# Mutating a minibinder against an Lrp/AsnC regulator

One tyrosine on a target helix touches four side chains of our starting 94-residue minibinder. It belongs to an Lrp/AsnC family leucine-responsive transcriptional regulator from Eubacteriales.

Target: MDSIDYNILKLLKNDGRISHEKIAQVVKLSRPAVRSRIVAMEQAGIIEGYSTLVNYDAFGFNIRVFVYVKVMNMSYKNVIRAIYDAVPNQLMIEEYFRISGEWCILLHVMCHSQENITTFVDEILRIESVVATNTVFIFKS

Starting binder: SPTERAIREAERAKEDFIRRFRAGGSARFLQKSKNSLSFFVHEQGLPPERFNLYPPEFHAHAGKDLEKAFEVLLAFFDAVLPALRRRLAAELRQ

Folding the sequences together gives this model.
């Protein structure tokens, strides 16, 4: 990894659809040399992949919350599976984390309505090992 | 390897999903299948945004047009397998 490779990564992080020709112009290399460096970084696992940012508000997912879940007996995988099994229509889990401290699981949730949240939390509380939840609304800034 | 097992698991799950839907699919079956795939994606450490497991087409069709909802969900299986195969290829290069 040299300074040119880092600059290529910065350009790709800013615009994953940037052409190799445009990268070559910025870093002062030939297009084949840029392609060779990118392929090498992909093969080495330095570039893990590419993704798309999605505006989920456009699809009705206008409400975002964090849901903290406290679990009694350290059966986290079984609890997380049961949480996913309980996901209703019009609600989705963006991602989850196992976290340190009092709360064991943090869910980033998107949904259409507050009723979706109430229904989902009620189902989570029915899971045997779940002791408590805490829901925090995420405001847009 | 764990990635080879994950690929076989995903292949089997896709075939089972197709077979079971064609034998008598329902909106509840499709919703449960989507939830199971979402958990599988997270369990494998795959980035959830890459798979868009909650497209508006699925929500619009769920319970109304089961064949269309099935087709939308089948596309998610087709997205998971290439990602796992790329992971396996990278692991073999080490």
């Amino acid at each position: 990894m040299d300074s040119i490779d880092y600059n290529i990564l910065k350009l790709l992080k800013n615009d994953g659809r940037i052409s190799h020709e445009k990268i070559a112009q910025v870093v002062k290399l030939s297009r084949p040399a840029v392609r060779s460096r990118i392929v090498a970084m992909e093969q080495a696992g330095i570039i893990e992949g590419y993704s798309t940012l999605v505006n989920y508000d456009a699809f009705g997912f206008n409400i975002r919350v964090f849901v903290y879940v406290k679990v009694m007996n350290m059966s986290y995988k079984n609890v997380i599976r049961a949480i996913y099994d309980a996901v209703p229509n019009q609600l989705m889990i963006e991602e989850y984390f196992r976290i340190s401290g009092e709360w064991c699981i943090l869910l980033h949730v998107m949904c259409h309505s507050q009723e979706n949240i109430t229904t989902f939390v009620d189902e989570i509380l029915r899971i045997e090992s779940v002791v408590a939840t805490n829901t925090v609304f995420i405001f847009k800034s | 390897s764990p990635t080879e097992r994950a690929i076989r698991e995903a292949e089997r799950a896709k075939e089972d999903f197709i077979r079971r839907f064609r034998a008598g699919g329902s909106a509840r079956f499709l919703q449960k299948s989507k939830n199971s795939l979402s958990f599988f994606v997270h369990e494998q450490g795959l980035p959830p945004e890459r798979f868009n497991l909650y497209p508006p087409e699925f929500h619009a069709h769920a319970g109304k047009d089961l064949e269309k909802a099935f087709e939308v969900l089948l596309a998610f299986f087709d997205a998971v397998l290439p990602a796992l195969r790329r992971r396996l290829a990278a692991e073999l290069r080490q």

All structures and binding outcomes here are computed, not measured. The binder's second helix meets that tyrosine, Y84, while its third lies against target Y56, F59 and M92. Each design is built from and compared with the working design, the best so far.

## Design 1: H42R, P56V, H59S

Q: What are H to R at position 42, P to V at 56 and H to S at 59 likely to do to binding?

A: Likely diminish it. The original residues touch target Y84, F59 and N89, respectively. The variant cannot be placed reliably, and no single mutation can be blamed.

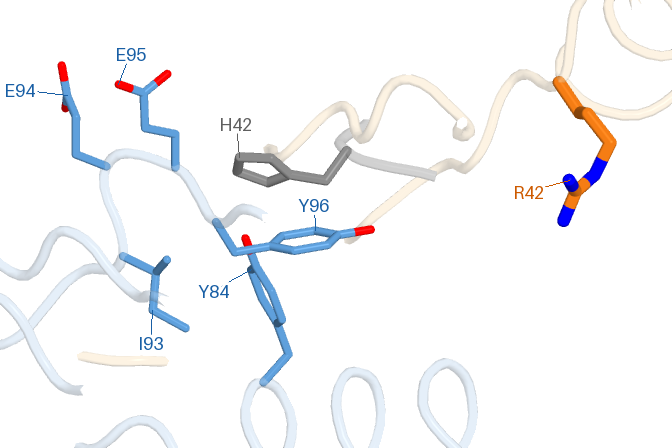
H to R at position 42, overlaid on the earlier pose near target Y84 and Y96, with the old side chain gray, the new orange and target residues blue. In every panel, a dashed line is a polar contact in that particular model; the description keeps to bonds found in a majority of the models.

## Design 2: E49L

Q: Is predicted binding preserved, improved or reduced following E to L at position 49?

A: Reduced. In the binder's third helix, E49 rests against target S51. Leucine may suit that polar neighbor less well.

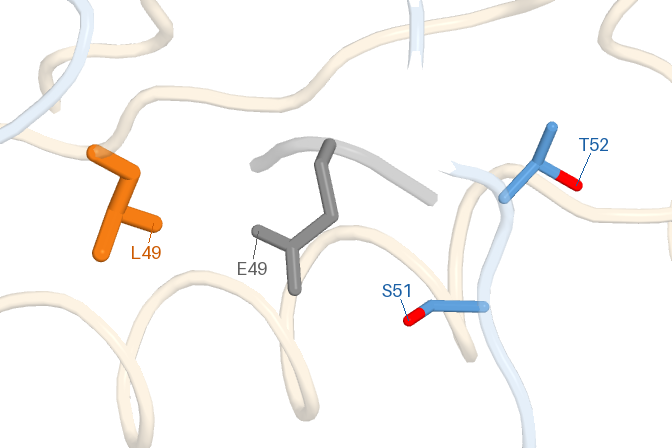
E to L at position 49, overlaid near target S51 and T52.

## Design 3: Q31M

Q: Assume Q to M at position 31. Is binding predicted to drop?

A: Yes. This second-helix glutamine only grazes target V87, P88 and N89, so its contacts leave the loss unexplained.

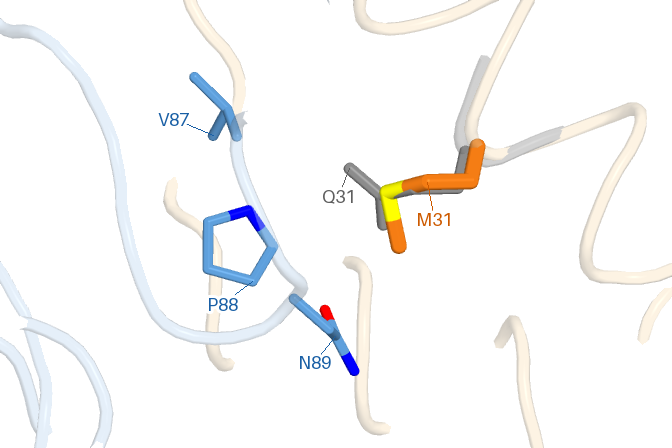
Q to M at position 31, overlaid near target V87, P88 and N89.

## Design 4: F39Y

Q: What is the predicted binding consequence of F to Y at position 39?

A: Decline. Binder F39 nestles against I80, R81 and Y84 on the target helix. An added hydroxyl may lack room or a partner there.

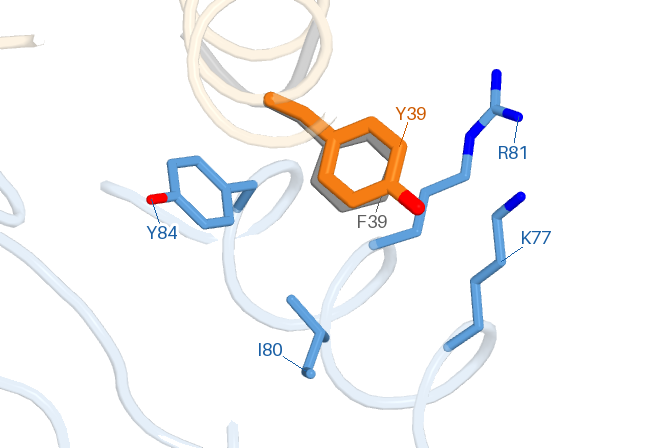
F to Y at position 39, with target I80, R81 and Y84.

## Design 5: Y54E, P56K

Q: How are Y to E at position 54 and P to K at 56 likely to affect binding?

A: They likely weaken it. Binder Y54 touches target M92, and binder P56 touches target F59. Charged replacements plausibly fit this greasy patch poorly.

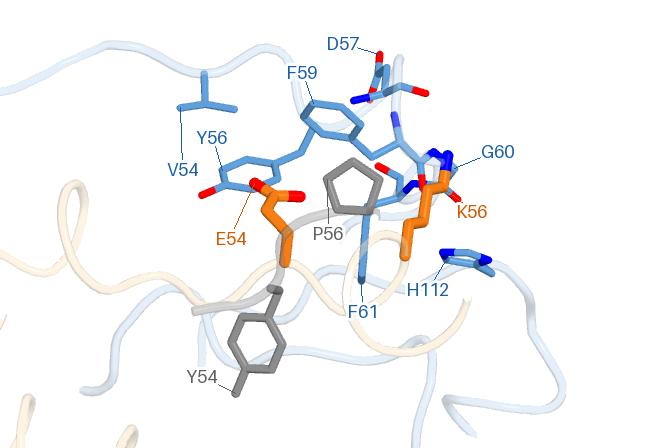
Y to E at position 54 and P to K at 56, overlaid near target Y56, F59 and F61.

## Design 6: E43Q

Q: Does E to Q at position 43 preserve, improve or reduce modelled binding?

A: It reduces it. Binder E43, in the second helix, forms a salt bridge with target K77. Glutamine is similar in size but neutral, suggesting that the charge matters.

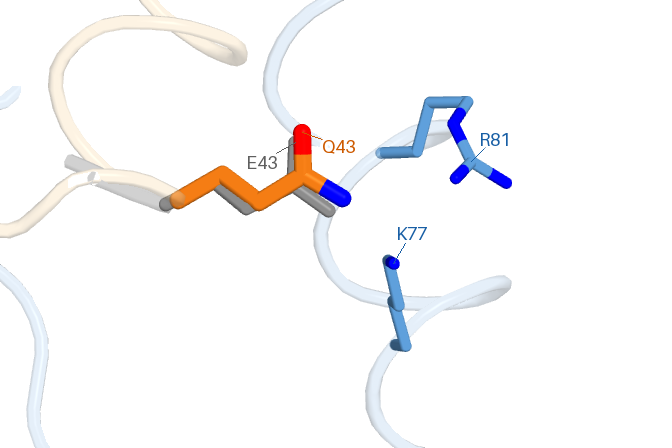
E to Q at position 43, overlaid near target K77 and R81.

## Design 7: P55L

Q: Suppose we introduce P to L at position 55. Is binding predicted to drop?

A: No, it is predicted to rise sharply. The proline has no consistent partner, whereas leucine reaches target M92, a plausible hydrophobic match. Binder Y54 leaves M92, but binder N52 gains it, L53 meets target F59, and Q31 hydrogen-bonds to the target's V87 backbone. This becomes the working design.

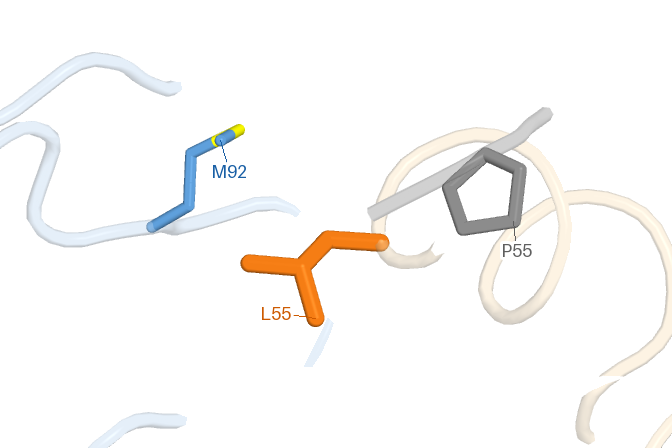
P to L at position 55 beside target M92, with the old binder laid onto the new pose.

## Design 8: K34I, N35D, P48Y

Q: Which word describes predicted binding after K to I at position 34, N to D at 35 and P to Y at 48?

A: Decline, and a large one. Binder K34 and P48 only brush the target, but N35 hydrogen-bonds to the backbone of target Y84, D85 and V87. Aspartate cannot donate such bonds, a possible cause that is not tested alone.

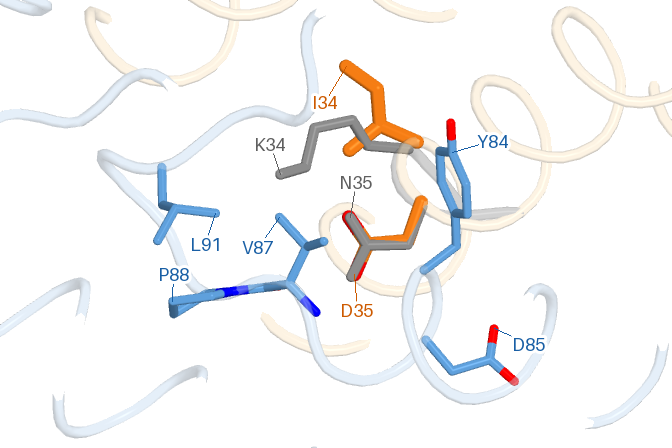
N to D at position 35 and K to I at 34, overlaid near target Y84, D85 and V87.

## Design 9: H42R

Q: What is H to R at position 42 alone likely to do to binding?

A: Likely nothing. Arginine keeps histidine's packing against target Y84 and Y96, and trades a hydrogen bond to Y84 for one to the target's E94 backbone. The exchange seems even, and H42 stays.

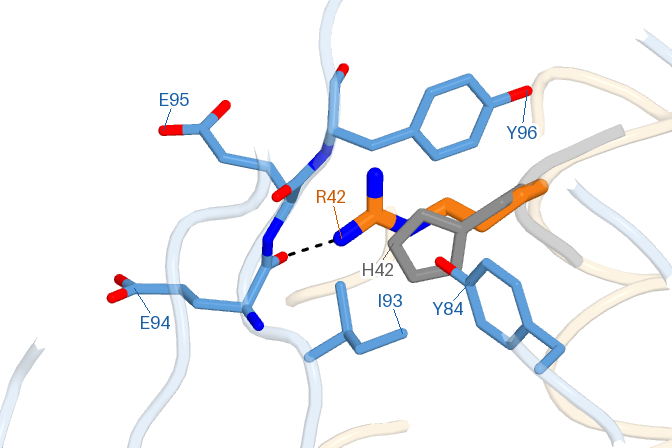
H to R at position 42, with target Y84, E94 and Y96.

## Design 10: Q31H, N52R, H59Y

Q: Is predicted binding preserved, improved or reduced following Q to H at position 31, N to R at 52 and H to Y at 59?

A: Greatly reduced. The originals hydrogen-bond to the target's V87 and N89 and lean on its Y56 and M92. Without a dependable structure, the cause remains open.

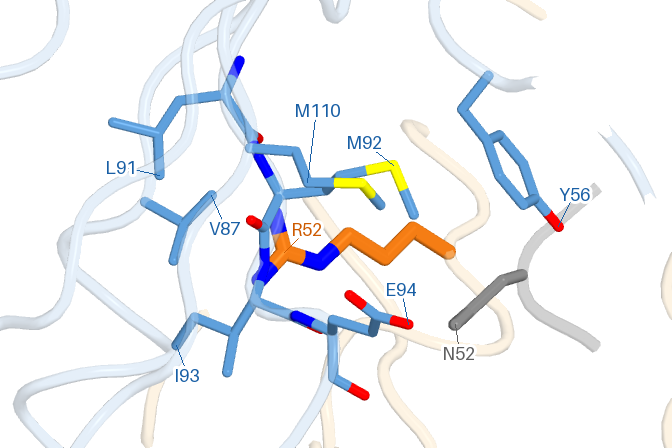
N to R at position 52, overlaid near target Y56, M92 and E94.

## Design 11: N52F

Q: Assume N to F at position 52. Is binding predicted to drop?

A: Yes, steeply. Binder N52 lies against target Y56 and M92, seemingly good company for a ring, yet no credible complex emerges. The contacts do not explain why.

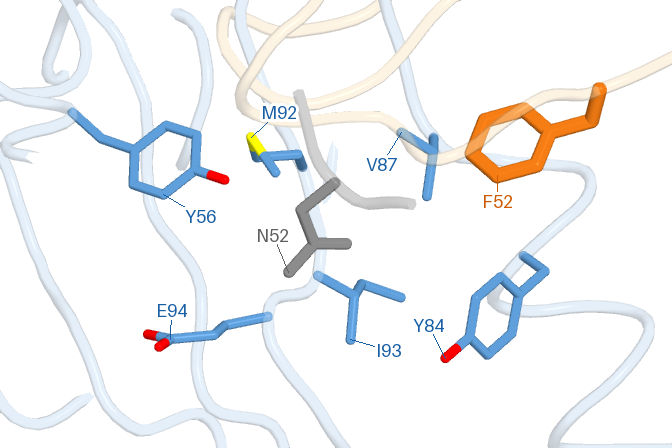
N to F at position 52, overlaid near target Y56 and M92.

## Design 12: N35Y, H42I, P56W

Q: What is expected for binding with N to Y at position 35, H to I at 42 and P to W at 56?

A: Decline, by a wide margin. Binder N35 and H42 both hydrogen-bond to target Y84, while P56 sits against target Y56, F59 and F61. Lost bonds or crowding could be responsible.

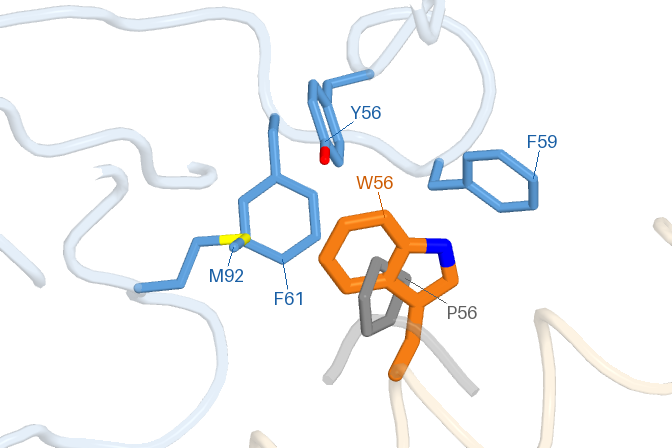
P to W at position 56, with target Y56, F59, F61 and M92.

## Design 13: Q31H, N52D

Q: What are Q to H at position 31 and N to D at 52 likely to do to binding?

A: Likely diminish it severely. Histidine may miss glutamine's bond to the target's V87 backbone, and aspartate would bring charge beside target M92. Either could hurt.

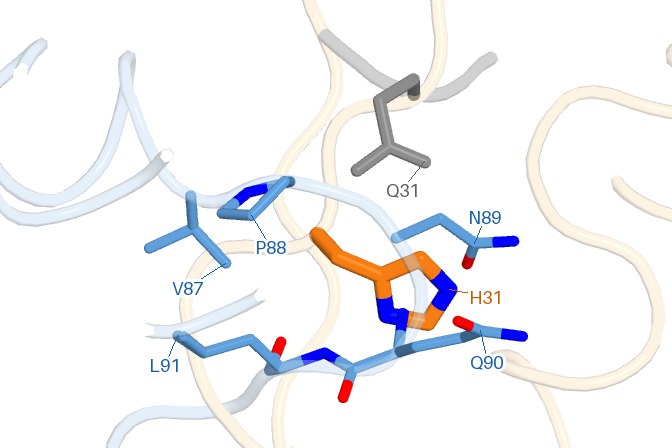
Q to H at position 31, overlaid near target V87, P88 and N89.

## Design 14: Q31F, S36Y

Q: Is modelled binding preserved, improved or reduced after Q to F at position 31 and S to Y at 36?

A: Much reduced. Phenylalanine cannot make glutamine's hydrogen bond to target V87, and tyrosine adds bulk where serine skims target D85. Their effects cannot be separated.

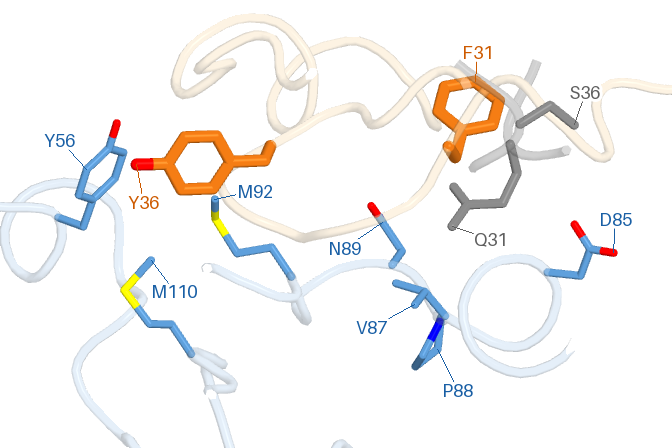
Q to F at position 31 and S to Y at 36, overlaid near target D85 and V87.

## Design 15: P56V, A62H

Q: Suppose we introduce P to V at position 56 and A to H at 62. Is binding predicted to drop?

A: No, it is predicted to rise. Valine keeps proline's contacts with target Y56, F59 and F61 and adds M92. From a binder loop, histidine settles against target N89, which alanine hardly reaches. Both may improve packing. Binder E49 also gains a hydrogen bond to target Y56, while Q31 loses its own. Both mutations join the working design.

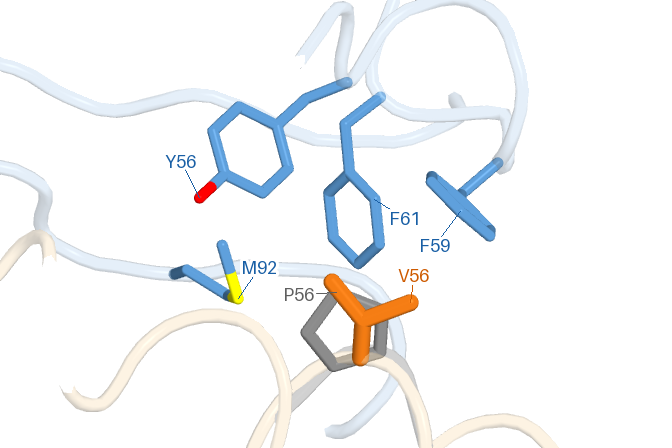
P to V at position 56, with target Y56, F59, F61 and M92.

## Design 16: R50H, N52F, H59S

Q: What is the predicted binding consequence of R to H at position 50, N to F at 52 and H to S at 59?

A: Improvement. Binder position 50 goes from faint contact to nothing steady. F52 keeps target Y56 and M92 and adds E94 and M110. Serine gives up histidine's contacts with target F61 and H112 but hydrogen-bonds to N89 and the Q90 backbone. Binder Q31 regains its bond, and E49 leaves both target Y56 and the like-charged E94.

All three mutations carry forward. Since F52 alone fares badly in design 11, its value probably depends on its neighbors.

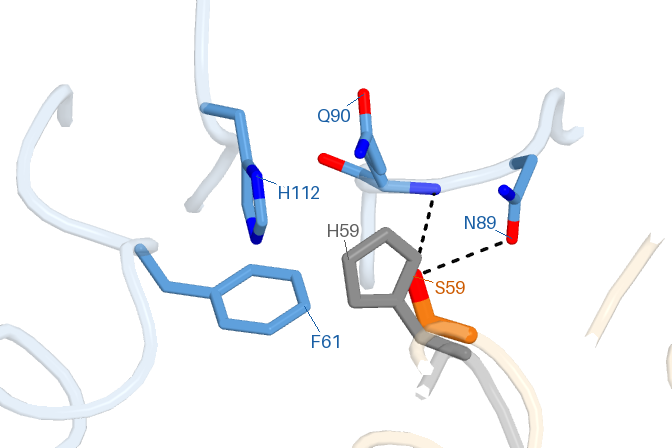
H to S at position 59, with target F61, N89, Q90 and H112.

## Design 17: S38K

Q: What is S to K at position 38 likely to do to binding?

A: Likely diminish it. Lysine touches target Y84 just as serine does, but binder Q31 and S59 lose their bonds to the target backbone, and V56 loses target M92. The longer side chain may nudge the binder aside, and S38 stays.

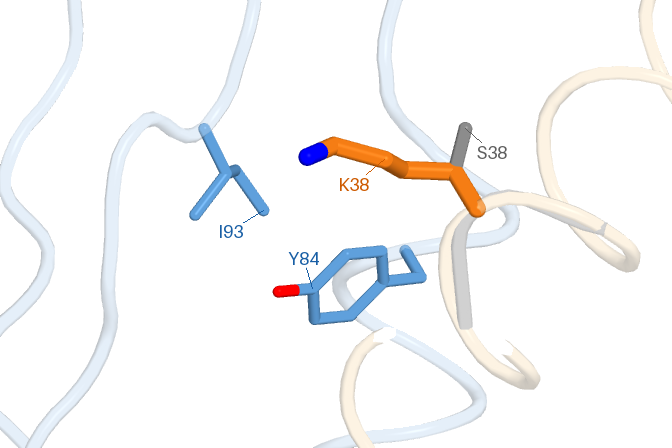
S to K at position 38, with target Y84 and I93.

## What this target wants

Design 16 is the best overall, with far better predicted binding than the start. It carries H50, F52, L55, V56, S59 and H62.

Final binder: SPTERAIREAERAKEDFIRRFRAGGSARFLQKSKNSLSFFVHEQGLPPEHFFLYLVEFSAHHGKDLEKAFEVLLAFFDAVLPALRRRLAAELRQ

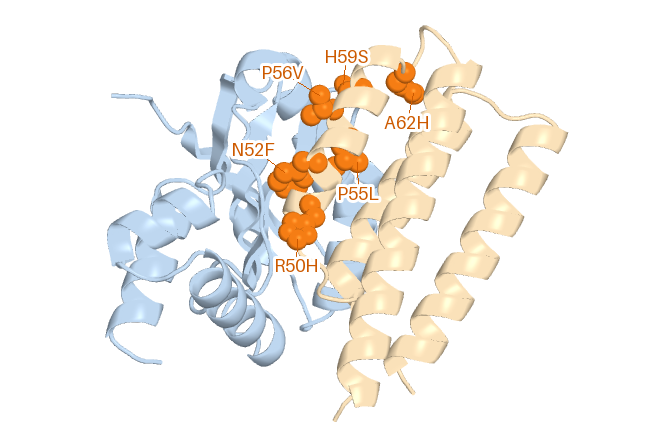
The final complex, with the target pale blue, the binder pale orange and side chains that differ from the start as orange spheres.

Around target Y84, the predictions favor amides at binder positions 31 and 35 for backbone hydrogen bonds, a small serine at 38, phenylalanine at 39, and histidine or arginine at 42. They also favor an acid at 43, which pairs with target K77 initially and R81 finally.

Against target Y56, F59, F61 and M92, they favor hydrophobic binder residues. L55 has the clearest support, alongside the unchanged L53. F52 and V56 succeed only in combinations, as do the polar S59 and H62 beside target N89.

The predictions argue against charge facing the hydrophobic patch, extra bulk at binder positions 38 and 39, and replacing the amides that hold the target backbone.